Biochemist: The target is the LPS export ABC transporter periplasmic protein LptC, from Bacteroidota.

Target sequence: MKIKIILTMLSFAVLIACNTKDNRSFVPGIYINNTSGNYSIADDTLNIQASVGNRFTIERKTGFNLIRNGKKEKREHETESWNAILDEKIGVLTETKRGKSLIFYPDSNMLMIGKRVYKKLN

Starting minibinder: QEKKKKKKKKKMEKLEEAFYEMIEERKKKKKAAKESGEGSDDDDDDFEVDFDIAAAMNEMMAEAEQQ

The two are predicted to dock like this:
Amino acid sequence: MKIKIILTMLSFAVLIACNTKDNRSFVPGIYINNTSGNYSIADDTLNIQASVGNRFTIERKTGFNLIRNGKKEKREHETESWNAILDEKIGVLTETKRGKSLIFYPDSNMLMIGKRVYKKLN
Amino acid sequence: QEKKKKKKKKKMEKLEEAFYEMIEERKKKKKAAKESGEGSDDDDDDFEVDFDIAAAMNEMMAEAEQQ
Repeated sequence: MKIKIILTMLSFAVLIACNTKDNRSFVPGIYINNTSGNYSIADDTLNIQASVGNRFTIERKTGFNLIRNGKKEKREHETESWNAILDEKIGVLTETKRGKSLIFYPDSNMLMIGKRVYKKLN
Repeated sequence: QEKKKKKKKKKMEKLEEAFYEMIEERKKKKKAAKESGEGSDDDDDDFEVDFDIAAAMNEMMAEAEQQ
């Protein structure tokens, strides 16, 4: 009887059981993107909340400064609201105003919109 | 070499100016819509907010520099 083989298989099974997060449970929260460069400084905050069924609301608050002739101009702010529908199987939230796709990566604690990476707070 | 640098510098200045004009035009449009009390048809088409333009400017200017 090879007891060492049994212990190895038991350890492997435990590793498989532990590490999945449900896409739906990850989605609500606050997500932040920060960018800066020679021509602007720009920050975007998404507050995502569950609604009925697979529907979500997204409150977007943006802030930016233009940089003109090497000088940072006054900060400007905008707010908008999105309604969105989650496809739980693929982890994609699609907002209904412009058709933007928010792609969730729970293992990396973030989402992406196009090339923009939004890190989840908390 | 000198002639190419001057032409590129002028191209970059024109692109930067066009970007600032785009932002200023959008501000005027939003101010006019707010004072009239009605939304514009452009709002219904969900154009990008000024943040998206400002964030993209760094990338657009860097890309133009390489051309």

Structural biologist: Every structure and every effect on binding here is computed, not measured.

Biochemist: With the starting design as the reference, what does E16M+N58L do?

Structural biologist: The predicted effect is negative. In the reference, binder Glu16 on helix 1 rests against target Tyr39. Binder Asn58 on helix 2 hydrogen-bonds to the target backbone at Asn38, Tyr39 and Ser40, and to the Ser40 side chain. Leucine is similar in size but cannot make those bonds. That is a plausible cause, though the variant has no reliable pose to inspect.

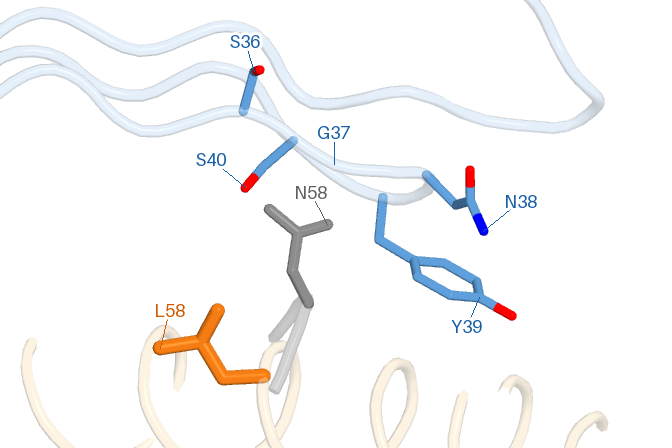
N58L overlaid on the reference pose, with the old side chain gray, the new one orange and target Ser36 through Ser40 blue. Dashes in these pictures mark polar contacts in a single prediction; the text follows the consensus of the predictions, so the two can differ.

Biochemist: What about D46Q+N58I?

Structural biologist: It underperforms in silico. Asp46, in the binder's loop, has a backbone hydrogen bond with target Arg98, which glutamine could in principle keep. Isoleucine at binder position 58, however, offers no amide to the target backbone. The variant's placement is uncertain, so blaming that loss is an inference.

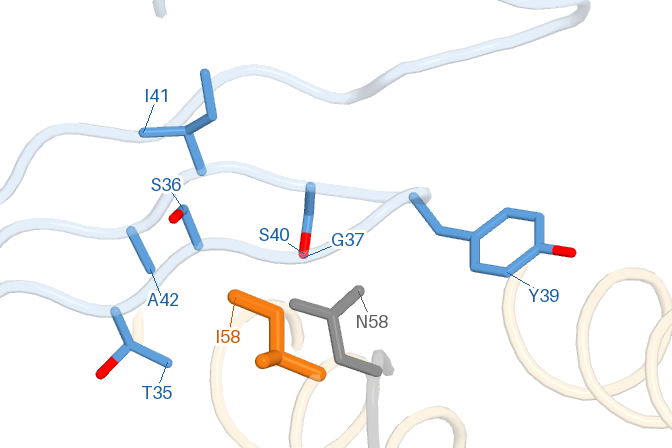
N58I with nearby target residues, including Gly37, Tyr39 and Ser40.

Biochemist: How does Y20L+E48K+N58Y fare?

Structural biologist: Predicted affinity is lower. Binder Tyr20 on helix 1 normally lies against target Arg68 and hydrogen-bonds to the backbone of target Ile67, while binder loop residue Glu48 pairs with target Lys100. The substitutions remove that ring, reverse that charge and put a bulky group in place of binder Asn58. Any could hurt, and no dependable pose emerges.

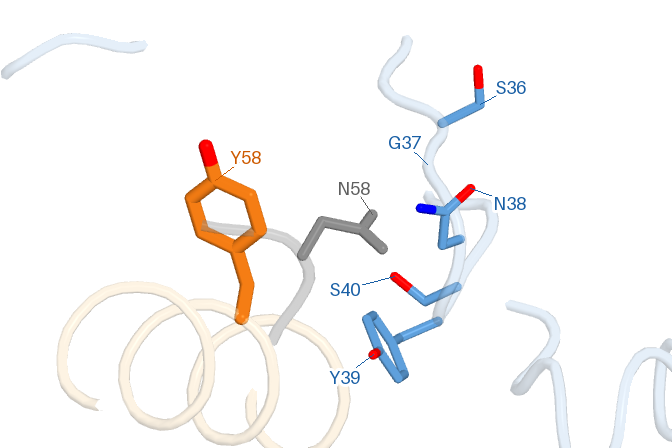
N58Y superimposed on the reference pose beside target Ser36 through Ser40.

Biochemist: And D52Y+N58L?

Structural biologist: The modelled interaction gets weaker. Binder Asp52 on helix 2 forms salt bridges with Arg60 and Arg116 on the target's strands, which neutral tyrosine cannot replace. Since binder Asn58 goes too and the new contacts are unresolved, the cost of losing the aspartate alone is unknown.

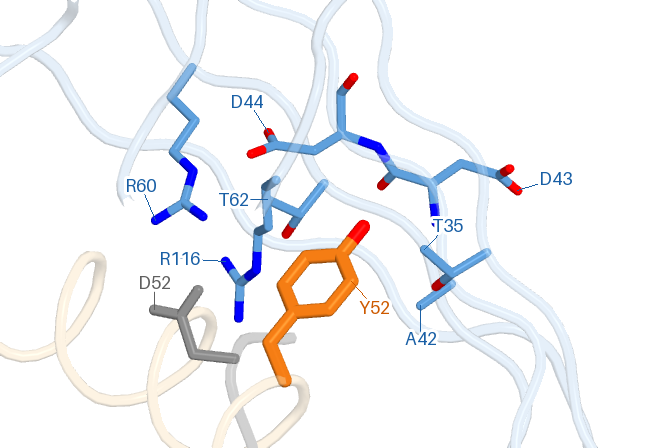
D52Y laid onto the reference pose, among target residues including Arg60, Thr62 and Arg116.

Biochemist: What happens with F19L+A54S?

Structural biologist: Its predicted effect is negative. Binder Phe19 on helix 1 has no lasting target contact, while binder Ala54 on helix 2 touches target Phe64 and has a backbone hydrogen bond with target Ser40. A hydroxyl may suit that aromatic neighbor poorly, or the phenylalanine may support the binder's fold. Without a trustworthy pose, both are guesses.

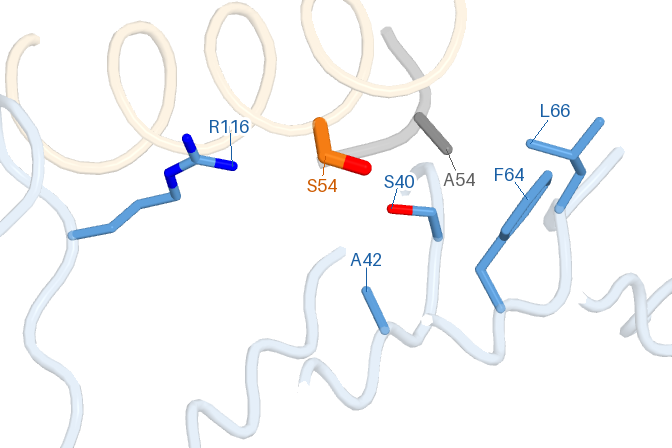
A54S with target Ser40, Ala42, Phe64, Leu66 and Arg116.

Biochemist: What does F19D+E48Q+A54M give?

Structural biologist: Lower predicted affinity. Glutamine removes the charge that binder Glu48 offers target Lys100, methionine may crowd target Phe64 where alanine fits, and aspartate is generally unfavorable within a helix. The variant cannot be placed reliably, so these possibilities stay open. The starting design remains the reference.

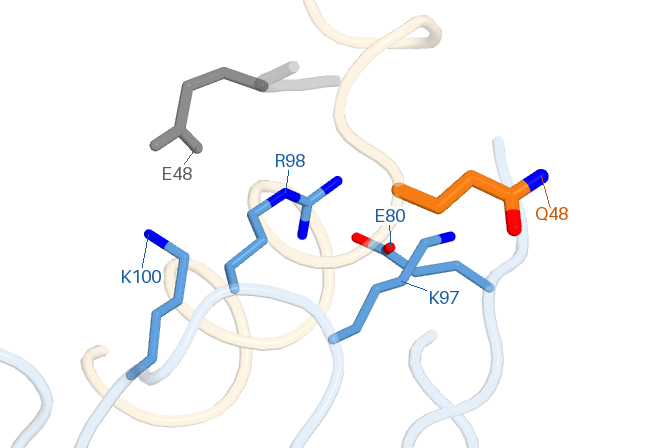
E48Q overlaid on the reference pose with target Glu80, Lys97, Arg98 and Lys100.

Biochemist: How about Y20F+V49P+A55E?

Structural biologist: It outperforms the reference in silico, and all three substitutions carry forward. Binder Phe20 gives up tyrosine's hydrogen bond but nestles against target Tyr39, Leu66, Ile67 and Arg68. In the binder's loop, Pro49 meets target Glu80, where valine met Glu78. On helix 2, binder Glu55 hydrogen-bonds to target Ser40, which alanine only grazed.

Elsewhere, binder Phe51 trades target Asp43 for Phe64, and binder Ala54 loses its contacts with target Ser40 and Phe64. Broader nonpolar packing and a stiffer loop may help, but no substitution can take sole credit.

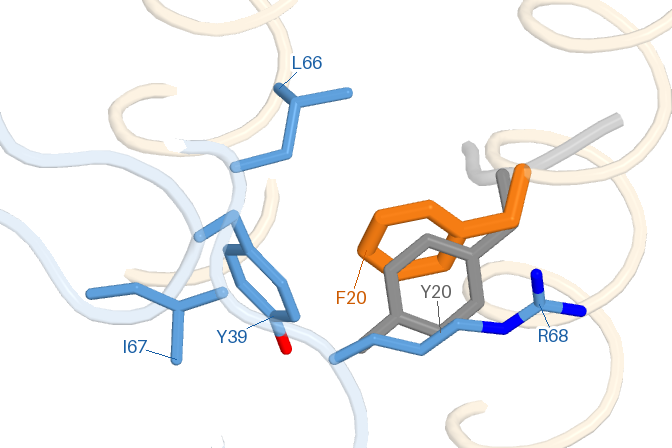
Y20F with target Tyr39, Leu66, Ile67 and Arg68.

Biochemist: What does I23L+M61F do?

Structural biologist: The modelled interaction gets much weaker. In the reference, binder Ile23 on helix 1 just brushes target Leu66, and binder Met61 on helix 2 leans on target Tyr39. A rigid ring may not fit where flexible methionine does, or leucine may alter how the helices pack. There is no credible pose to distinguish these ideas.

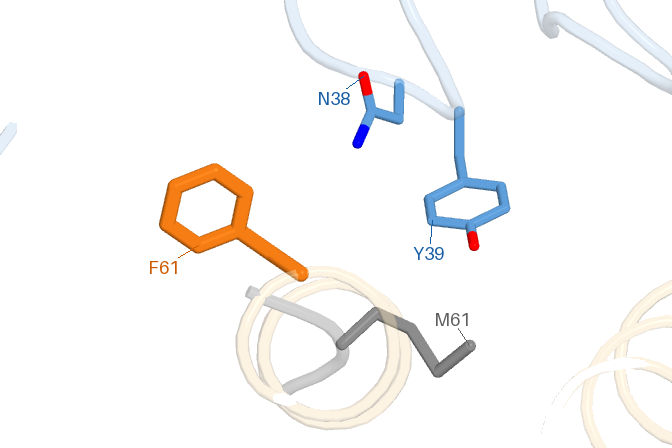
M61F superimposed on the reference pose near target Asn38 and Tyr39.

Biochemist: And D45Y+M57Y+M61N?

Structural biologist: Predicted affinity is far lower. Binder loop residue Asp45 has a backbone hydrogen bond with target Lys97, and binder Met57 and Met61 on helix 2 both cover target Tyr39. Short, polar asparagine could weaken that cover, although either new tyrosine might also interfere. The variant's own contacts cannot be assigned.

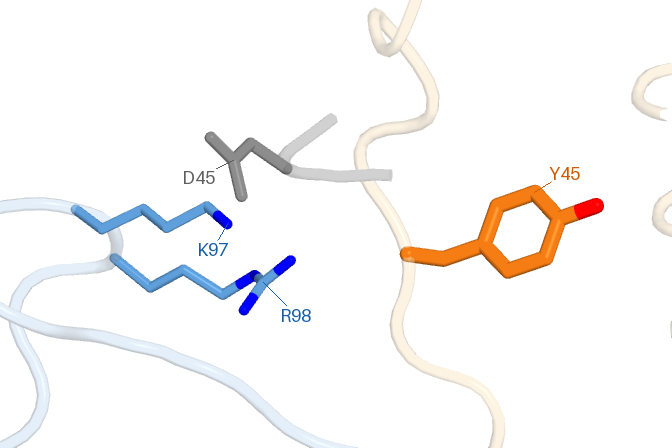
D45Y laid onto the reference pose beside target Lys97 and Arg98.

Biochemist: What comes of D41E+F51A?

Structural biologist: The predicted effect is positive, making this the new reference. Binder loop position 41 has no stable target contact before or after. On helix 2, binder Ala51 keeps the contact with target Phe64 and the backbone hydrogen bond with target Glu78, but gives up the ring's packing against target Ala42, Asp44 and Thr62. Binder Glu55 also loses its bond to target Ser40. Those losses don't explain the gain, though perhaps a large ring sits awkwardly on that partly polar surface.

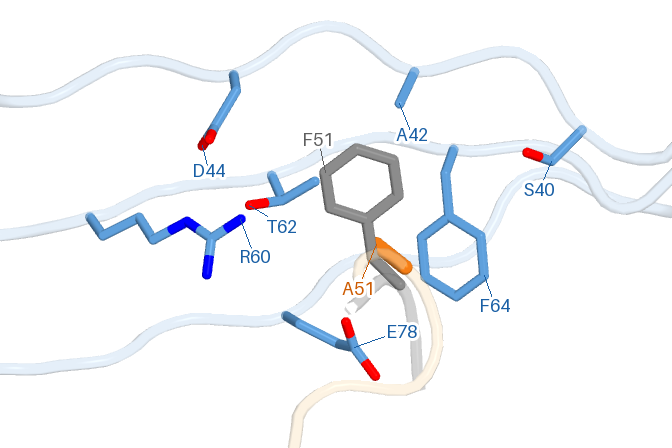
F51A with target residues including Ala42, Asp44, Thr62, Phe64 and Glu78.

Biochemist: How does E16L+F20K compare?

Structural biologist: It underperforms by a wide margin in silico. Both binder positions let go of target Tyr39, with Leu16 only skimming target Ile67 and Arg68. Binder Lys20 reaches target Leu66 and pairs with target Glu73, but brings a positive charge close to Arg68. That target arginine switches its salt bridge from binder Glu24 to Glu17, and binder Ala51 loses its backbone bond with target Glu78. New packing of binder Ile23 against target Phe64 and Leu66 apparently cannot compensate.

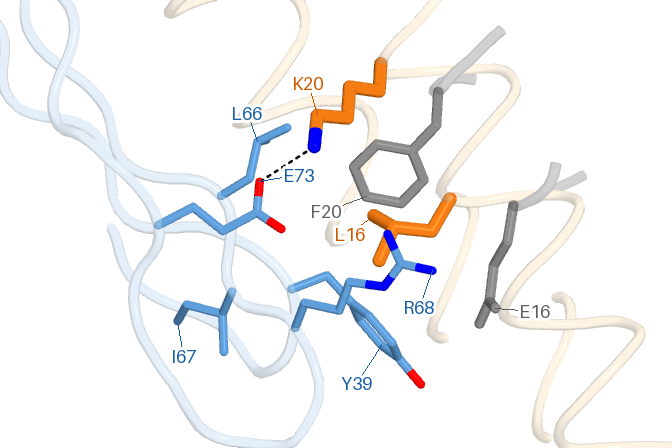
F20K and E16L with target Tyr39, Leu66, Ile67, Arg68 and Glu73.

Biochemist: What about K27F+N58Y?

Structural biologist: The predicted effect is strongly negative. Binder Lys27 on helix 1 forms a salt bridge with target Glu76, which phenylalanine cannot do. Tyrosine is probably too large to reproduce binder Asn58's hydrogen bonds along target Asn38 to Ser40. Polar links on both helices are thus at risk, and no clear binding arrangement appears.

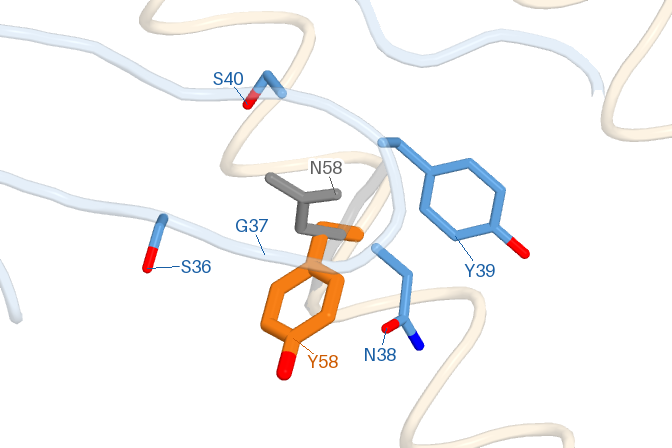
N58Y beside target Ser36 through Ser40.

Biochemist: What is the result for E16Q+F47Y?

Structural biologist: The modelled interaction gets weaker. Binder Gln16 still touches target Tyr39, and binder loop residue Tyr47 retains the backbone bond with target Arg98. Elsewhere, binder Phe20 leaves target Tyr39 and binder Glu24 loses target Arg68. Those losses may matter, but there are also gains, including a salt bridge from binder Glu48 to target Lys100, so the contacts give no clean explanation.

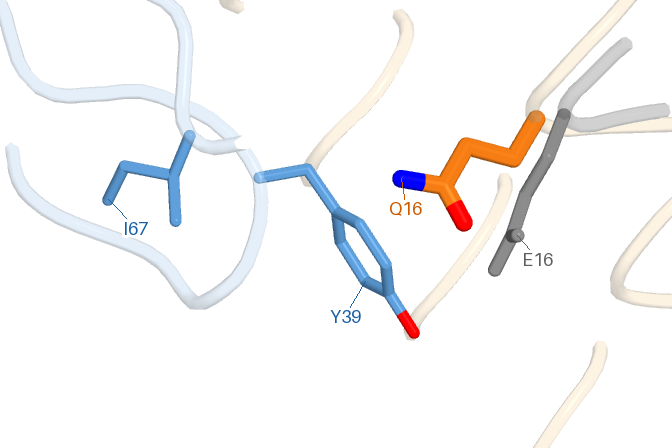
E16Q with target Tyr39 and Ile67.

Biochemist: And F20E+E65H?

Structural biologist: Predicted affinity is lower. Binder Glu20 gains a salt bridge with target Arg68 in place of the ring's packing against target Tyr39, Ile67 and Arg68. Binder Phe19 and Ile23 settle against target Tyr39 and Leu66 respectively, but binder Lys27 nears the like-charged target Arg68, and binder Glu55 loses a salt bridge with target Arg116. Position 65 on the binder's helix 2 has no persistent contact either way. I infer that a charge pair is a poor exchange for the ring.

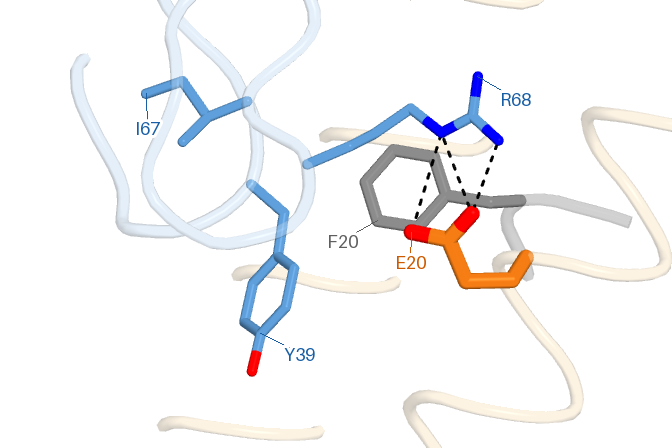
F20E with target Tyr39, Ile67 and Arg68.

Biochemist: How does F20Q+E48R+N58K do?

Structural biologist: It heavily underperforms in silico. Glutamine removes binder Phe20's aromatic surface, and lysine cannot both donate and accept hydrogen bonds as binder Asn58 can. Binder Glu48 only grazes target Arg98 in this reference, though an arginine there might be repelled. With the pose undetermined, these are chemical expectations only.

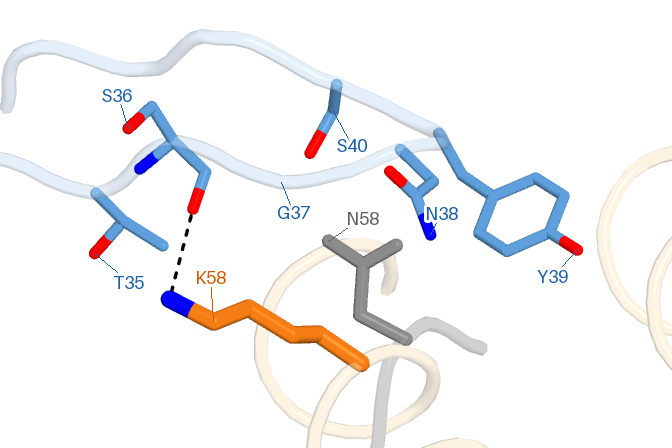
N58K with target Thr35 through Ser40.

Biochemist: What does E24D+M57F give?

Structural biologist: Higher predicted affinity, so both substitutions join the reference. On helix 1, binder Asp24 keeps glutamate's salt bridge with target Arg68, and on helix 2, binder Phe57 lies against target Tyr39 as methionine did. The partners are unchanged, so the reason is uncertain. A shorter acid may lose less freedom on pairing, and ring against ring may pack better.

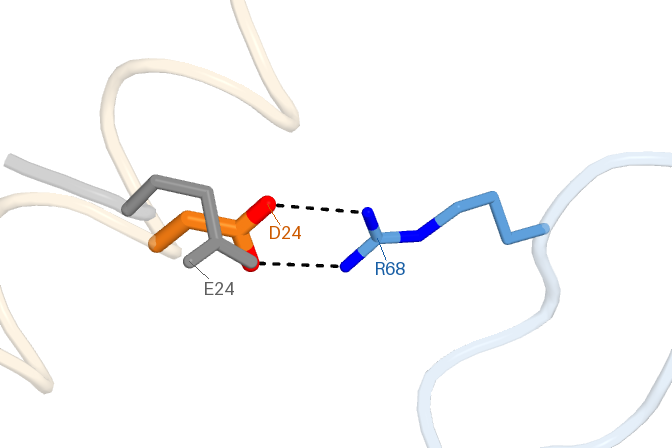
E24D with target Arg68.

Biochemist: And I23M+E25M+E48P?

Structural biologist: The predicted effect is about neutral, and the reference stays. Binder Met23 makes fuller contact with target Leu66 than isoleucine does. Position 25 on the binder's helix 1 still has no consistent partner, and binder Pro48 brushes target Arg98 just as glutamate does. The added packing seems either unimportant or offset by the other changes.

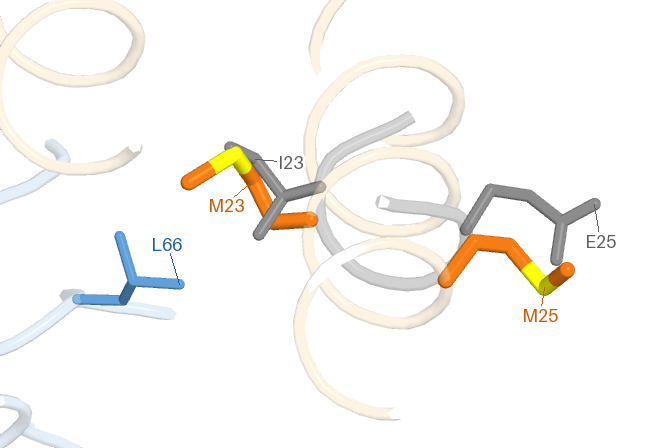
I23M and E25M with target Leu66.

Biochemist: Which design comes out best overall?

Structural biologist: The one carrying Y20F+E24D+D41E+V49P+F51A+A55E+M57F. It far outperforms the starting design in silico, and its interface is predicted with confidence.

Final sequence: QEKKKKKKKKKMEKLEEAFFEMIDERKKKKKAAKESGEGSEDDDDDFEPDADIAEAFNEMMAEAEQQ

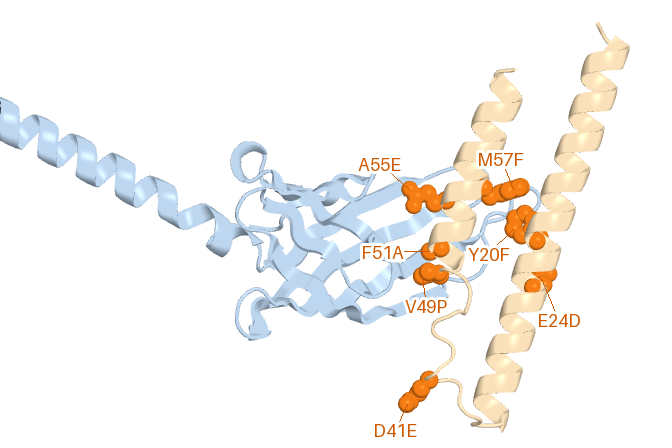
The whole final complex, with the target pale blue, the binder pale orange and the side chains that differ from the start as orange spheres.

Biochemist: So what does this target want from a binder?

Structural biologist: The predictions favor surrounding target Tyr39 with aromatic and nonpolar side chains: binder Phe20, Phe57 and Met61, with Glu16 adding packing and a hydrogen bond. Binder Phe20 also reaches target Leu66 and Arg68. Beside this cluster they favor a small amide, binder Asn58, bonded to the backbone of target Asn38 and Tyr39 and to target Ser40. Every variant replacing it has lower predicted affinity, although each also carries other substitutions.

Around that center, the favored design matches charges: binder Asp24 with target Arg68, binder Lys27 and Lys30 with target Glu76 and Glu78 respectively, binder Asp52 with target Arg60 and Arg116, and binder Glu55 with target Arg116. Compact residues lie against the target's strands. Binder Pro49 meets target Glu80, while binder Asp50 and Ala51 touch target Phe64 and make backbone hydrogen bonds with target Glu78.

The predictions argue against replacing binder Asn58 or putting a charged or polar residue in place of Phe20. More tentatively, they disfavor changing binder Met61, enlarging Ala54, or removing the charge from Lys27 or Asp52. Nor do they reward extra contact for its own sake, since the best design has alanine at position 51, where a ring touched more of the target.